# Substitutions in a nanobody against the molybdenum transport protein ModE

The target, ModE from Gammaproteobacteria (possibly a single domain): MKTTARNQFTGTIEAIQTGATNDEVIIDIGHGLEIVAGITQGSTRRLDLSVGQEVIALIKAPWIILAEDTDEYEFSTRNQFSTTVSAVKTGAVNSEIFVKTEEGIELVAIVTNESVENLDLKEGQKVKALFKAPHVILGVKKA

The starting nanobody, numbered sequentially like the target: EVQLVESGGGVVQPGGSLRLSCVASRIRRSPYSGAWYRQTPGNQRDWLATIFVLGHLSYADSVKGRFTVSRDNAKNTVYLQMNSLRPEDTALYYCRDQNSDYWGQGTLVTVSS

The predicted pose of the binder on its target:
Amino acid sequence: MKTTARNQFTGTIEAIQTGATNDEVIIDIGHGLEIVAGITQGSTRRLDLSVGQEVIALIKAPWIILAEDTDEYEFSTRNQFSTTVSAVKTGAVNSEIFVKTEEGIELVAIVTNESVENLDLKEGQKVKALFKAPHVILGVKKA
Amino acid sequence: EVQLVESGGGVVQPGGSLRLSCVASRIRRSPYSGAWYRQTPGNQRDWLATIFVLGHLSYADSVKGRFTVSRDNAKNTVYLQMNSLRPEDTALYYCRDQNSDYWGQGTLVTVSS
């Protein structure tokens, strides 16, 4: 599916953890990796989400934070991936940073050129990619 | 320091079985996502199987139906049961906490007649 979100994954719902007002939907995206989406209970019902259902997950590139991959902090985001920078595409103000997990899953982040300099982002560098569960948009195919 | 110790590797005939273990020797948040990989000389590590925090399982197509991953949270141990082994399964097998960048030392599995 074509969207302005630079990150799109096809996956299968493996679990839905119901909360008081929101649900966490756990999605197997293959290669032994998962993504967690935080959605309202109303959306879970309206989309008729169930375990075993195929979905797409969309994440906008500017919403991915790249952090130094150290053991100094634990982060609260439900989605955290240890990655290696595979490419840097420099723009006028911002840069596209392509990162890849050991399993071969690719993510694209958009960061400021200042951030590229401050983190010394370059091909081969290890970084942690972080994004929040509520920033993951789920789509289901209409029957 | 976090240490992962793989064990259970060895020499086995084609069609045989082995059970690998991965024990974390330091205290960790439990449960964790445990993953198995293998590597042959000159190649990158190939992902094989994952047991997720909530207990769901995922397998690479190359091992689906032959390998089973499981976890004993009380022992902080992840297992890989390998059945119907083939010569092409000969490799150094690694385990990993998939939510971090820690690797075990690996355990060698050799499948030959």
């Amino acid at each position: 599916m074509k969207t302005t979100a630079r990150n799109q994954f096809t996956g299968t719902i493996e679990a839905i953890q119901t909360g008081a007002t929101n649900d966490e939907v756990i999605i197997d995206i293959g290669h032994g990796l998962e993504i967690v989406a935080g959605i309202t209970q109303g959306s879970t019902r309206r989309l008729d989400l169930s375990v075993g259902q195929e979905v797409i997950a969309l994440i906008k590139a500017p919403w991915i934070i790249l952090a130094e991959d150290t053991d100094e902090y634990e982060f609260s985001t439900r989605n955290q991936f240890s990655t290696t920078v595979s490419a840097v595409k420099t723009g006028a103000v911002n840069s596209e940073i392509f990162v890849k997990t050991e399993e071969g899953i690719e993510l694209v982040a958009i960061v400021t050129n200042e951030s590229v300099e401050n983190l010394d982002l370059k091909e081969g560098q290890k970084v942690k990619a972080l994004f929040k569960a509520p920033h993951v948009i789920l789509g289901v195919k209409k029957a | 320091e976090v240490q992962l110790v793989e064990s259970g590797g060895g020499v086995v005939q084609p069609g045989g079985s082995l059970r690998l273990s991965c024990v974390a020797s330091r205290i960790r948040r439990s449960p964790y996502s445990g993953a198995w990989y293998r590597q042959t000389p000159g190649n990158q590590r190939d992902w094989l199987a994952t047991i997720f925090v909530l207990g769901h399982l995922s397998y690479a197509d190359s091992v689906k139906g032959r390998f089973t991953v499981s976890r004993d949270n009380a022992k902080n141990t992840v297992y890989l049961q390998m059945n119907s082994l083939r010569p092409e399964d000969t490799a150094l097998y690694y385990c990993r906490d998939q939510n971090s960048d820690y690797w075990g030392q690996g355990t060698l599995v050799t499948v030959s007649s």

Every structure and ranking here comes from computer prediction, not from an assay.

## 1. L54P and Q98H

This mutant ranks worse than the starting design, which remains the parent. In the parent, L54 in CDR2 rests against target Q17 and I26. Q98 in CDR3 lies against target L33 and hydrogen-bonds to E103 and the backbone of G32. The mutant has no reliable pose. Proline may strain CDR2, or histidine may miss the glutamine's partners, but the two effects cannot be separated.

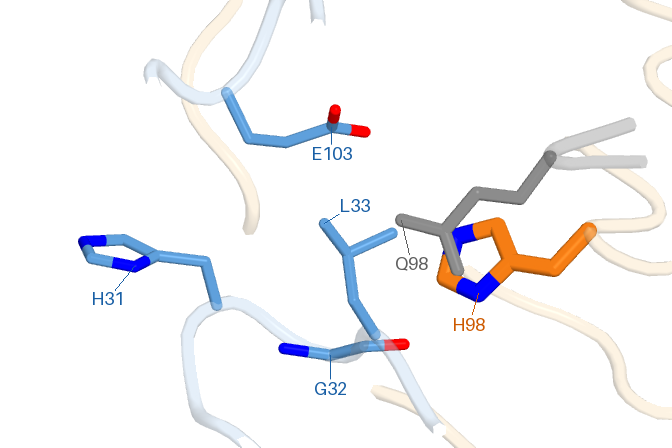
Q98H near target H31, G32, L33 and E103, with the old side chain gray, the new one orange and target residues blue. Here and below, any dashes link polar atoms that lie close in one sampled model; the text counts only contacts that most of the models share.

## 2. F52L and R96K

With these two substitutions, the design ranks far worse and its placement becomes uncertain. The parent's F52 in CDR2 covers target E14, G32, L33 and E34, while R96 in CDR3 forms a salt bridge with target E103. Both changes look conservative, yet leucine lacks the ring's flat face and lysine offers fewer hydrogen-bonding options than arginine. Either difference could matter, and neither substitution is kept.

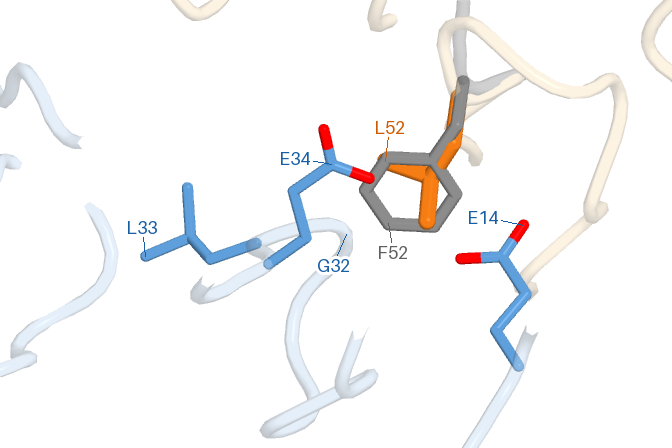
F52L beside target E14, G32, L33 and E34.

## 3. F52E, S100D, D101G and Y102R

The mutant ranks far worse, so the parent stays. No dependable pose emerges, but the old contacts suggest several costs. F52E brings a negative charge toward target E14 and E34. In CDR3, S100 only grazes target S82, but D101G removes a salt bridge to target K126, along with an unfavorable approach to D69. Y102R replaces a side chain that hydrogen-bonds to target D71.

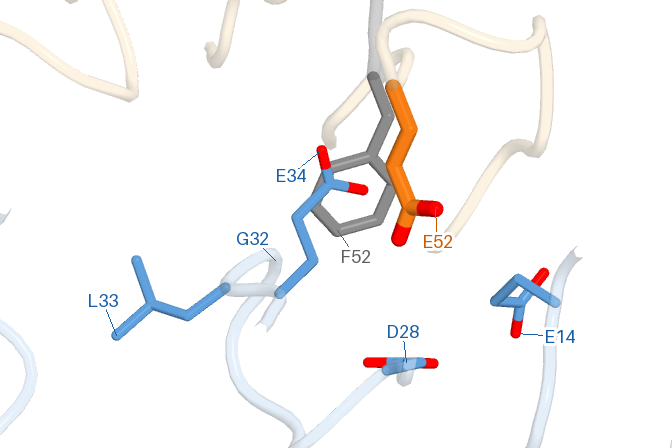
F52E among target E14, D28, G32, L33 and E34.

## 4. T50I and Y102E

This pair ranks better and becomes the parent. In CDR2, T50 both touches target G32 and hydrogen-bonds to its backbone, whereas I50 keeps only the packing. Glycine leaves the backbone exposed, which may suit a nonpolar side chain lying against it.

The binder's new E102 gives up the tyrosine's bond to target D71 and finds no lasting partner. Binder F52, L54 and Q98 also lose contacts with target E14, Q17 and E103, respectively. These losses leave the improvement unexplained.

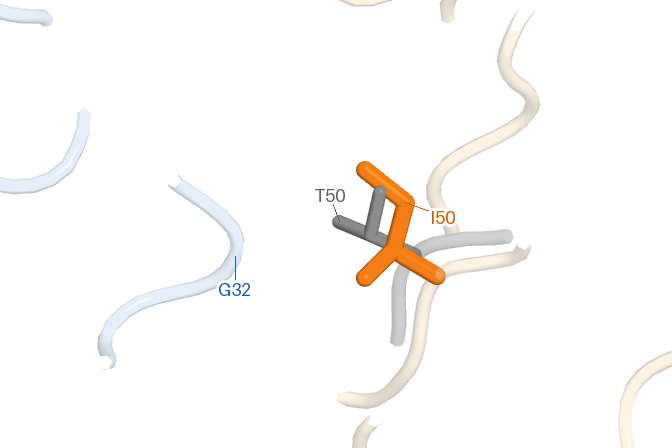
T50I next to target G32.

## 5. I50H, H56Y and N99Q

Together these rank far worse than the parent and are dropped. The mutant cannot be placed with confidence. I50H puts a polar ring where isoleucine meets target G32. H56Y enlarges a CDR2 residue that lies against target E14 and hydrogen-bonds to D28. N99 in CDR3 only brushes target K128, so disruption in CDR2 seems the likelier cause.

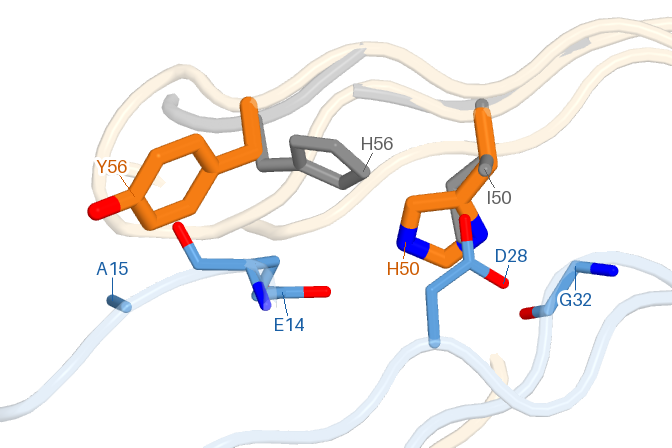
H56Y and I50H laid onto the parent's pose, with target E14, A15, D28 and G32.

## 6. R28K, F52Y, H56F and S58N

The result ranks far worse, and the parent is unchanged. R28 in CDR1 has only a glancing contact with target E74. In CDR2, F52Y adds a hydroxyl to the ring covering target G32, L33 and E34. H56F cannot make the histidine's hydrogen bond to target D28, and S58N alters another residue bonded to D28. Disturbing these neighbors together may explain why no convincing pose remains.

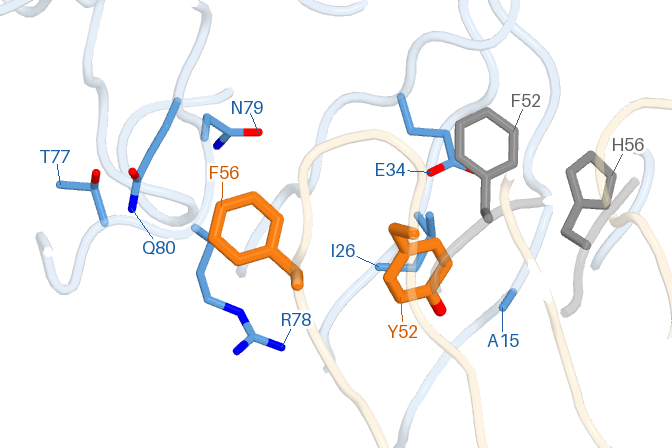
F52Y and H56F, with target residues including A15, I26, E34 and Q80.

## 7. L54R and E102Y

This mutant ranks better and takes over as the parent. L54 had come to make only marginal contact with target Q17 and I26. R54 lays its long side chain against I26 and forms a salt bridge with target E34, chemistry that fits a strand surface mixing nonpolar and acidic groups.

Restored Y102 packs against target D71 and hydrogen-bonds to it. Binder R28 gains a salt bridge to D71 as well, and binder E1 no longer sits near that like charge, though F52 loses touch with target L33. Both substitutions plausibly contribute.

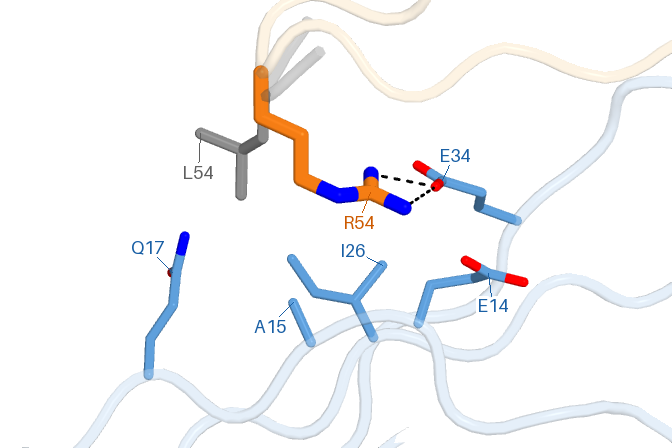
L54R with target E14, A15, Q17, I26 and E34.

## 8. S100L

The mutant ranks about the same and is not adopted. The CDR3 serine scarcely reaches target S82, and leucine makes no consistent contact. Binder R28 loses its salt bridge to target D71 with no clear penalty, which suggests that this pairing is dispensable.

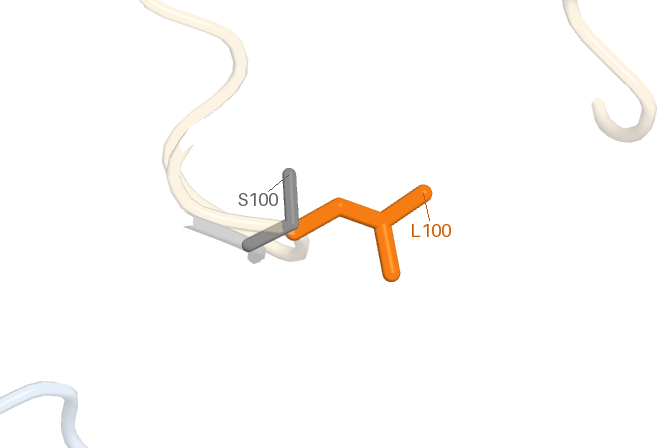
S100L, with no target residue close enough to be drawn.

## 9. R54Y and S58L

These substitutions rank far worse and are discarded. The mutant has no trustworthy pose. Tyrosine could in principle pack against target I26, but it cannot replace the arginine's salt bridge to E34. Binder S58 now hardly touches target D28, although a bulky leucine there could still be disruptive.

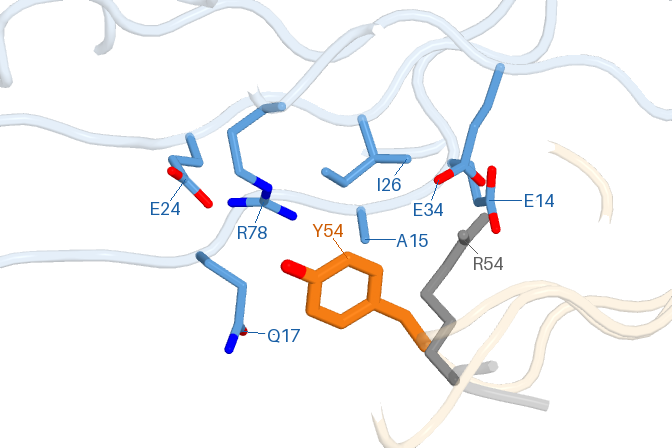
R54Y amid target residues including E14, Q17, I26 and E34.

## 10. G34M, V53A and R54L

The trio ranks worse, leaving the parent in place. Binder positions 34 in CDR1 and 53 in CDR2 make no stable target contact before or after. L54 leans on target Q17, giving up the arginine's contacts with I26 and E34. The salt bridge from binder R28 to target D71 and the hydrogen bond from H56 to target E14 also disappear. Losing the arginine is a plausible cause, though the other substitutions may act indirectly.

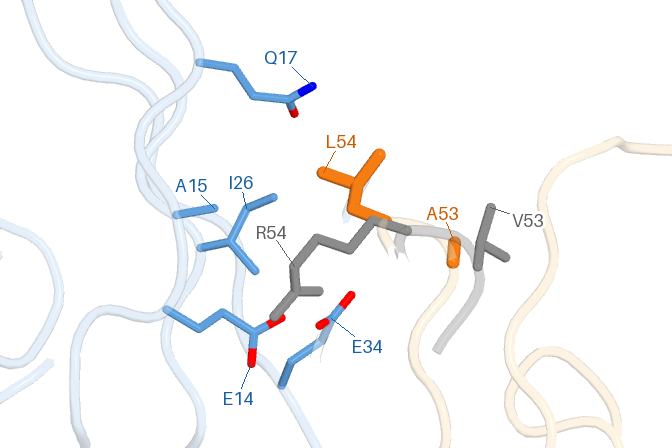
R54L and V53A, with target E14, A15, Q17, I26 and E34.

## 11. G34M

On its own, G34M ranks far worse and is not kept. Binder G34 has no regular partner on the target, yet the mutant loses a well-defined pose. The contacts do not explain this. Replacing glycine with a long side chain might alter how the binder's loops sit in this parent.

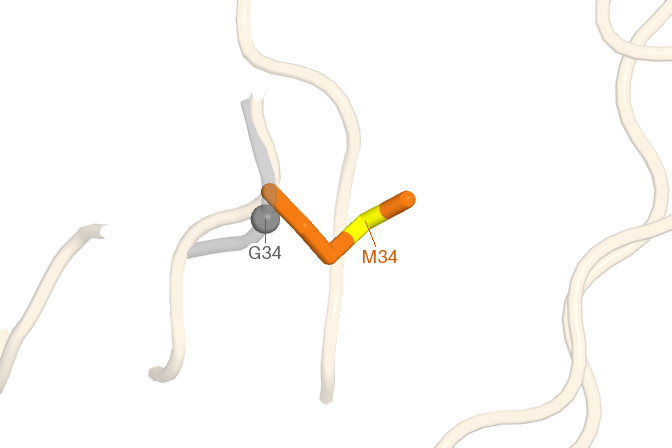
G34M, with no target residue near enough to be shown.

## 12. R28H, R54W and N99Y

This combination ranks far worse, so the parent carries on. The parent's R28 forms salt bridges with target D71 and E74, and R54 forms one with target E34. Histidine is mostly neutral and tryptophan is uncharged, so the binder sheds positive charge opposite two acidic patches. N99Y also adds bulk near target K128. With the pose unresolved, no single cause stands out.

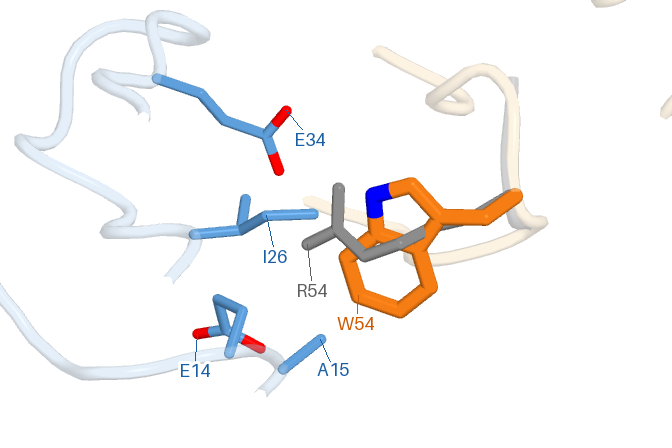
R54W laid onto the parent's pose, with target E14, A15, I26 and E34.

## 13. R28D and R54K

The mutant ranks far worse and is set aside. R28D reverses the charge facing target D71 and E74, which should be repulsive. R54K keeps the charge near target E34 but changes the shape that lies against I26. No reliable pose is found, and the accompanying charge reversal prevents a verdict on lysine itself.

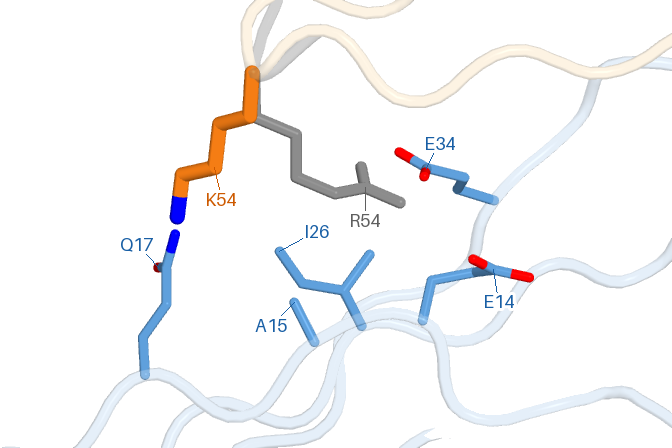
R54K laid onto the parent's pose, with target E14, A15, Q17, I26 and E34.

## 14. S33N

This single substitution ranks better and gives the new parent. Neither serine nor asparagine at this CDR1 position makes a steady target contact. However, binder R54 gains a salt bridge with target E14. The effect appears indirect, perhaps a small adjustment in how the neighboring CDR2 is presented.

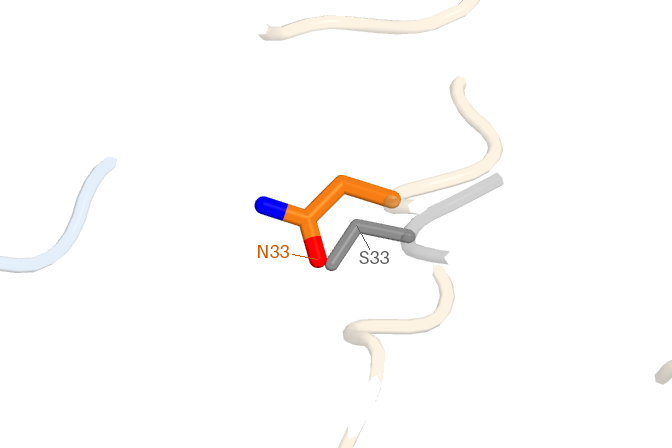
S33N, with no target residue close enough to be drawn.

## 15. P31F, V53S, L57T and N99I

The mutant ranks better, and all four substitutions carry forward. Binder positions 31, 53 and 57 have no persistent target contacts in either design. I99 keeps the hydrogen bond that N99 makes to target K128, since that bond uses the binder's backbone.

Binder Y32 gains a hydrogen bond to target E74, while R28 loses its bonds to target D71. Removing the proline may let CDR1 settle differently, but no substitution can be credited alone.

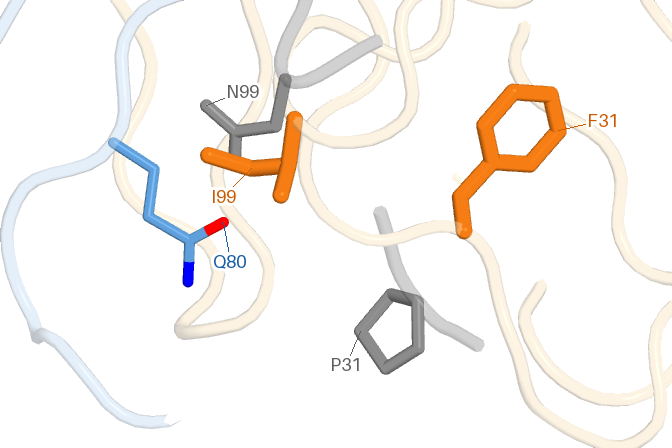
N99I and P31F, with target Q80.

## 16. R29V and S100L

The ranking is essentially unchanged, and the parent stays. Position 29 in CDR1 makes no lasting target contact as arginine or valine. At binder position 100, a faint contact with target K128 gives way to an equally faint one with E74, so there is little change at the interface.

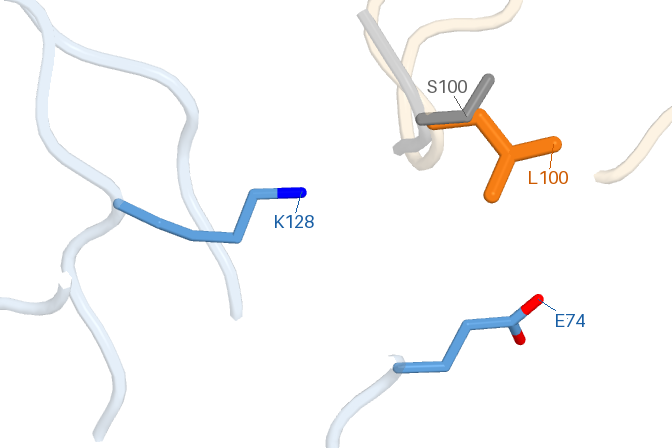
S100L near target E74 and K128.

## 17. R29V, G34M and S100L

This mutant ranks better and replaces the parent. Binder V29 and M34 make no steady target contact, but L100 now packs against target E74, where the parent's serine only grazed K128. R54 loses its salt bridge to target E14.

Only G34M separates this mutant from mutant 16, so methionine helps here, although it ranks far worse alone in an earlier parent. It may support a loop arrangement that brings L100 onto the target. Its effect evidently depends on the surrounding sequence.

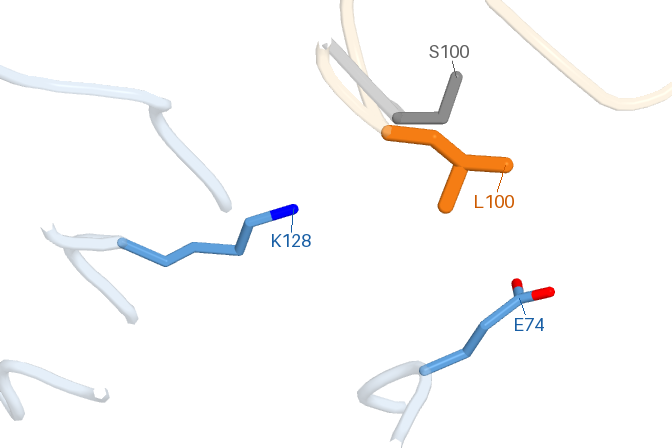
S100L with target E74 and K128.

## What ModE wants from a binder

Mutant 17 is the best design overall: EVQLVESGGGVVQPGGSLRLSCVASRIRVSFYNMAWYRQTPGNQRDWLAIIFSRGHTSYADSVKGRFTVSRDNAKNTVYLQMNSLRPEDTALYYCRDQILDYWGQGTLVTVSS

It ranks far better than the start and has a confidently predicted interface. It carries R29V, P31F, S33N, G34M, T50I, V53S, L54R, L57T, N99I and S100L.

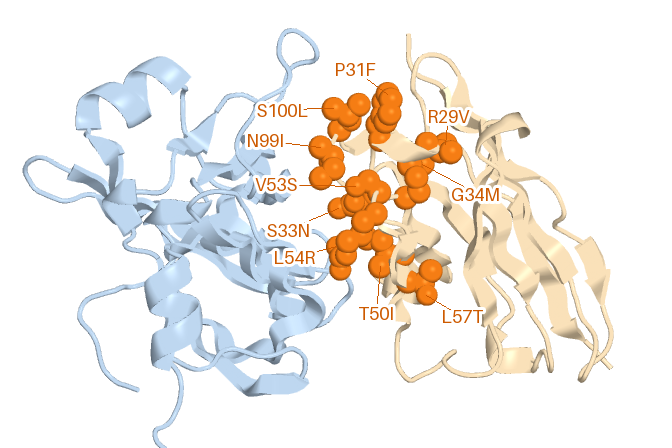
The final complex, with the target pale blue, the binder pale orange and side chains that differ from the start as orange spheres.

The predictions favor a CDR2 that combines packing with positive charge. Binder I50 lies on target G32, F52 on E34 and H56 on E14, to which it also hydrogen-bonds. R54 spans target I26 and E34. Framework residues Y37, W47 and W103 supply aromatic surfaces for target loop residues H31, G32, E102 and E103.

In CDR3, the favored pattern pairs binder R96 with target E103 and D101 with K126. Hydrogen bonds join binder Q98 to the backbone of target G32, the backbone of I99 to K128, and Y102 to D71. Target E74 receives a hydrogen bond from binder Y32 and packing from L100.

The predictions argue against replacing binder F52 or H56, trading R54 for an uncharged residue, or placing acidic side chains opposite the target's acidic patches, though all of this evidence comes from combined substitutions. Positions without direct contacts also matter. They favor asparagine at binder position 33, and methionine at 34 only in a compatible sequence, so each such change needs to be judged in the parent that will carry it.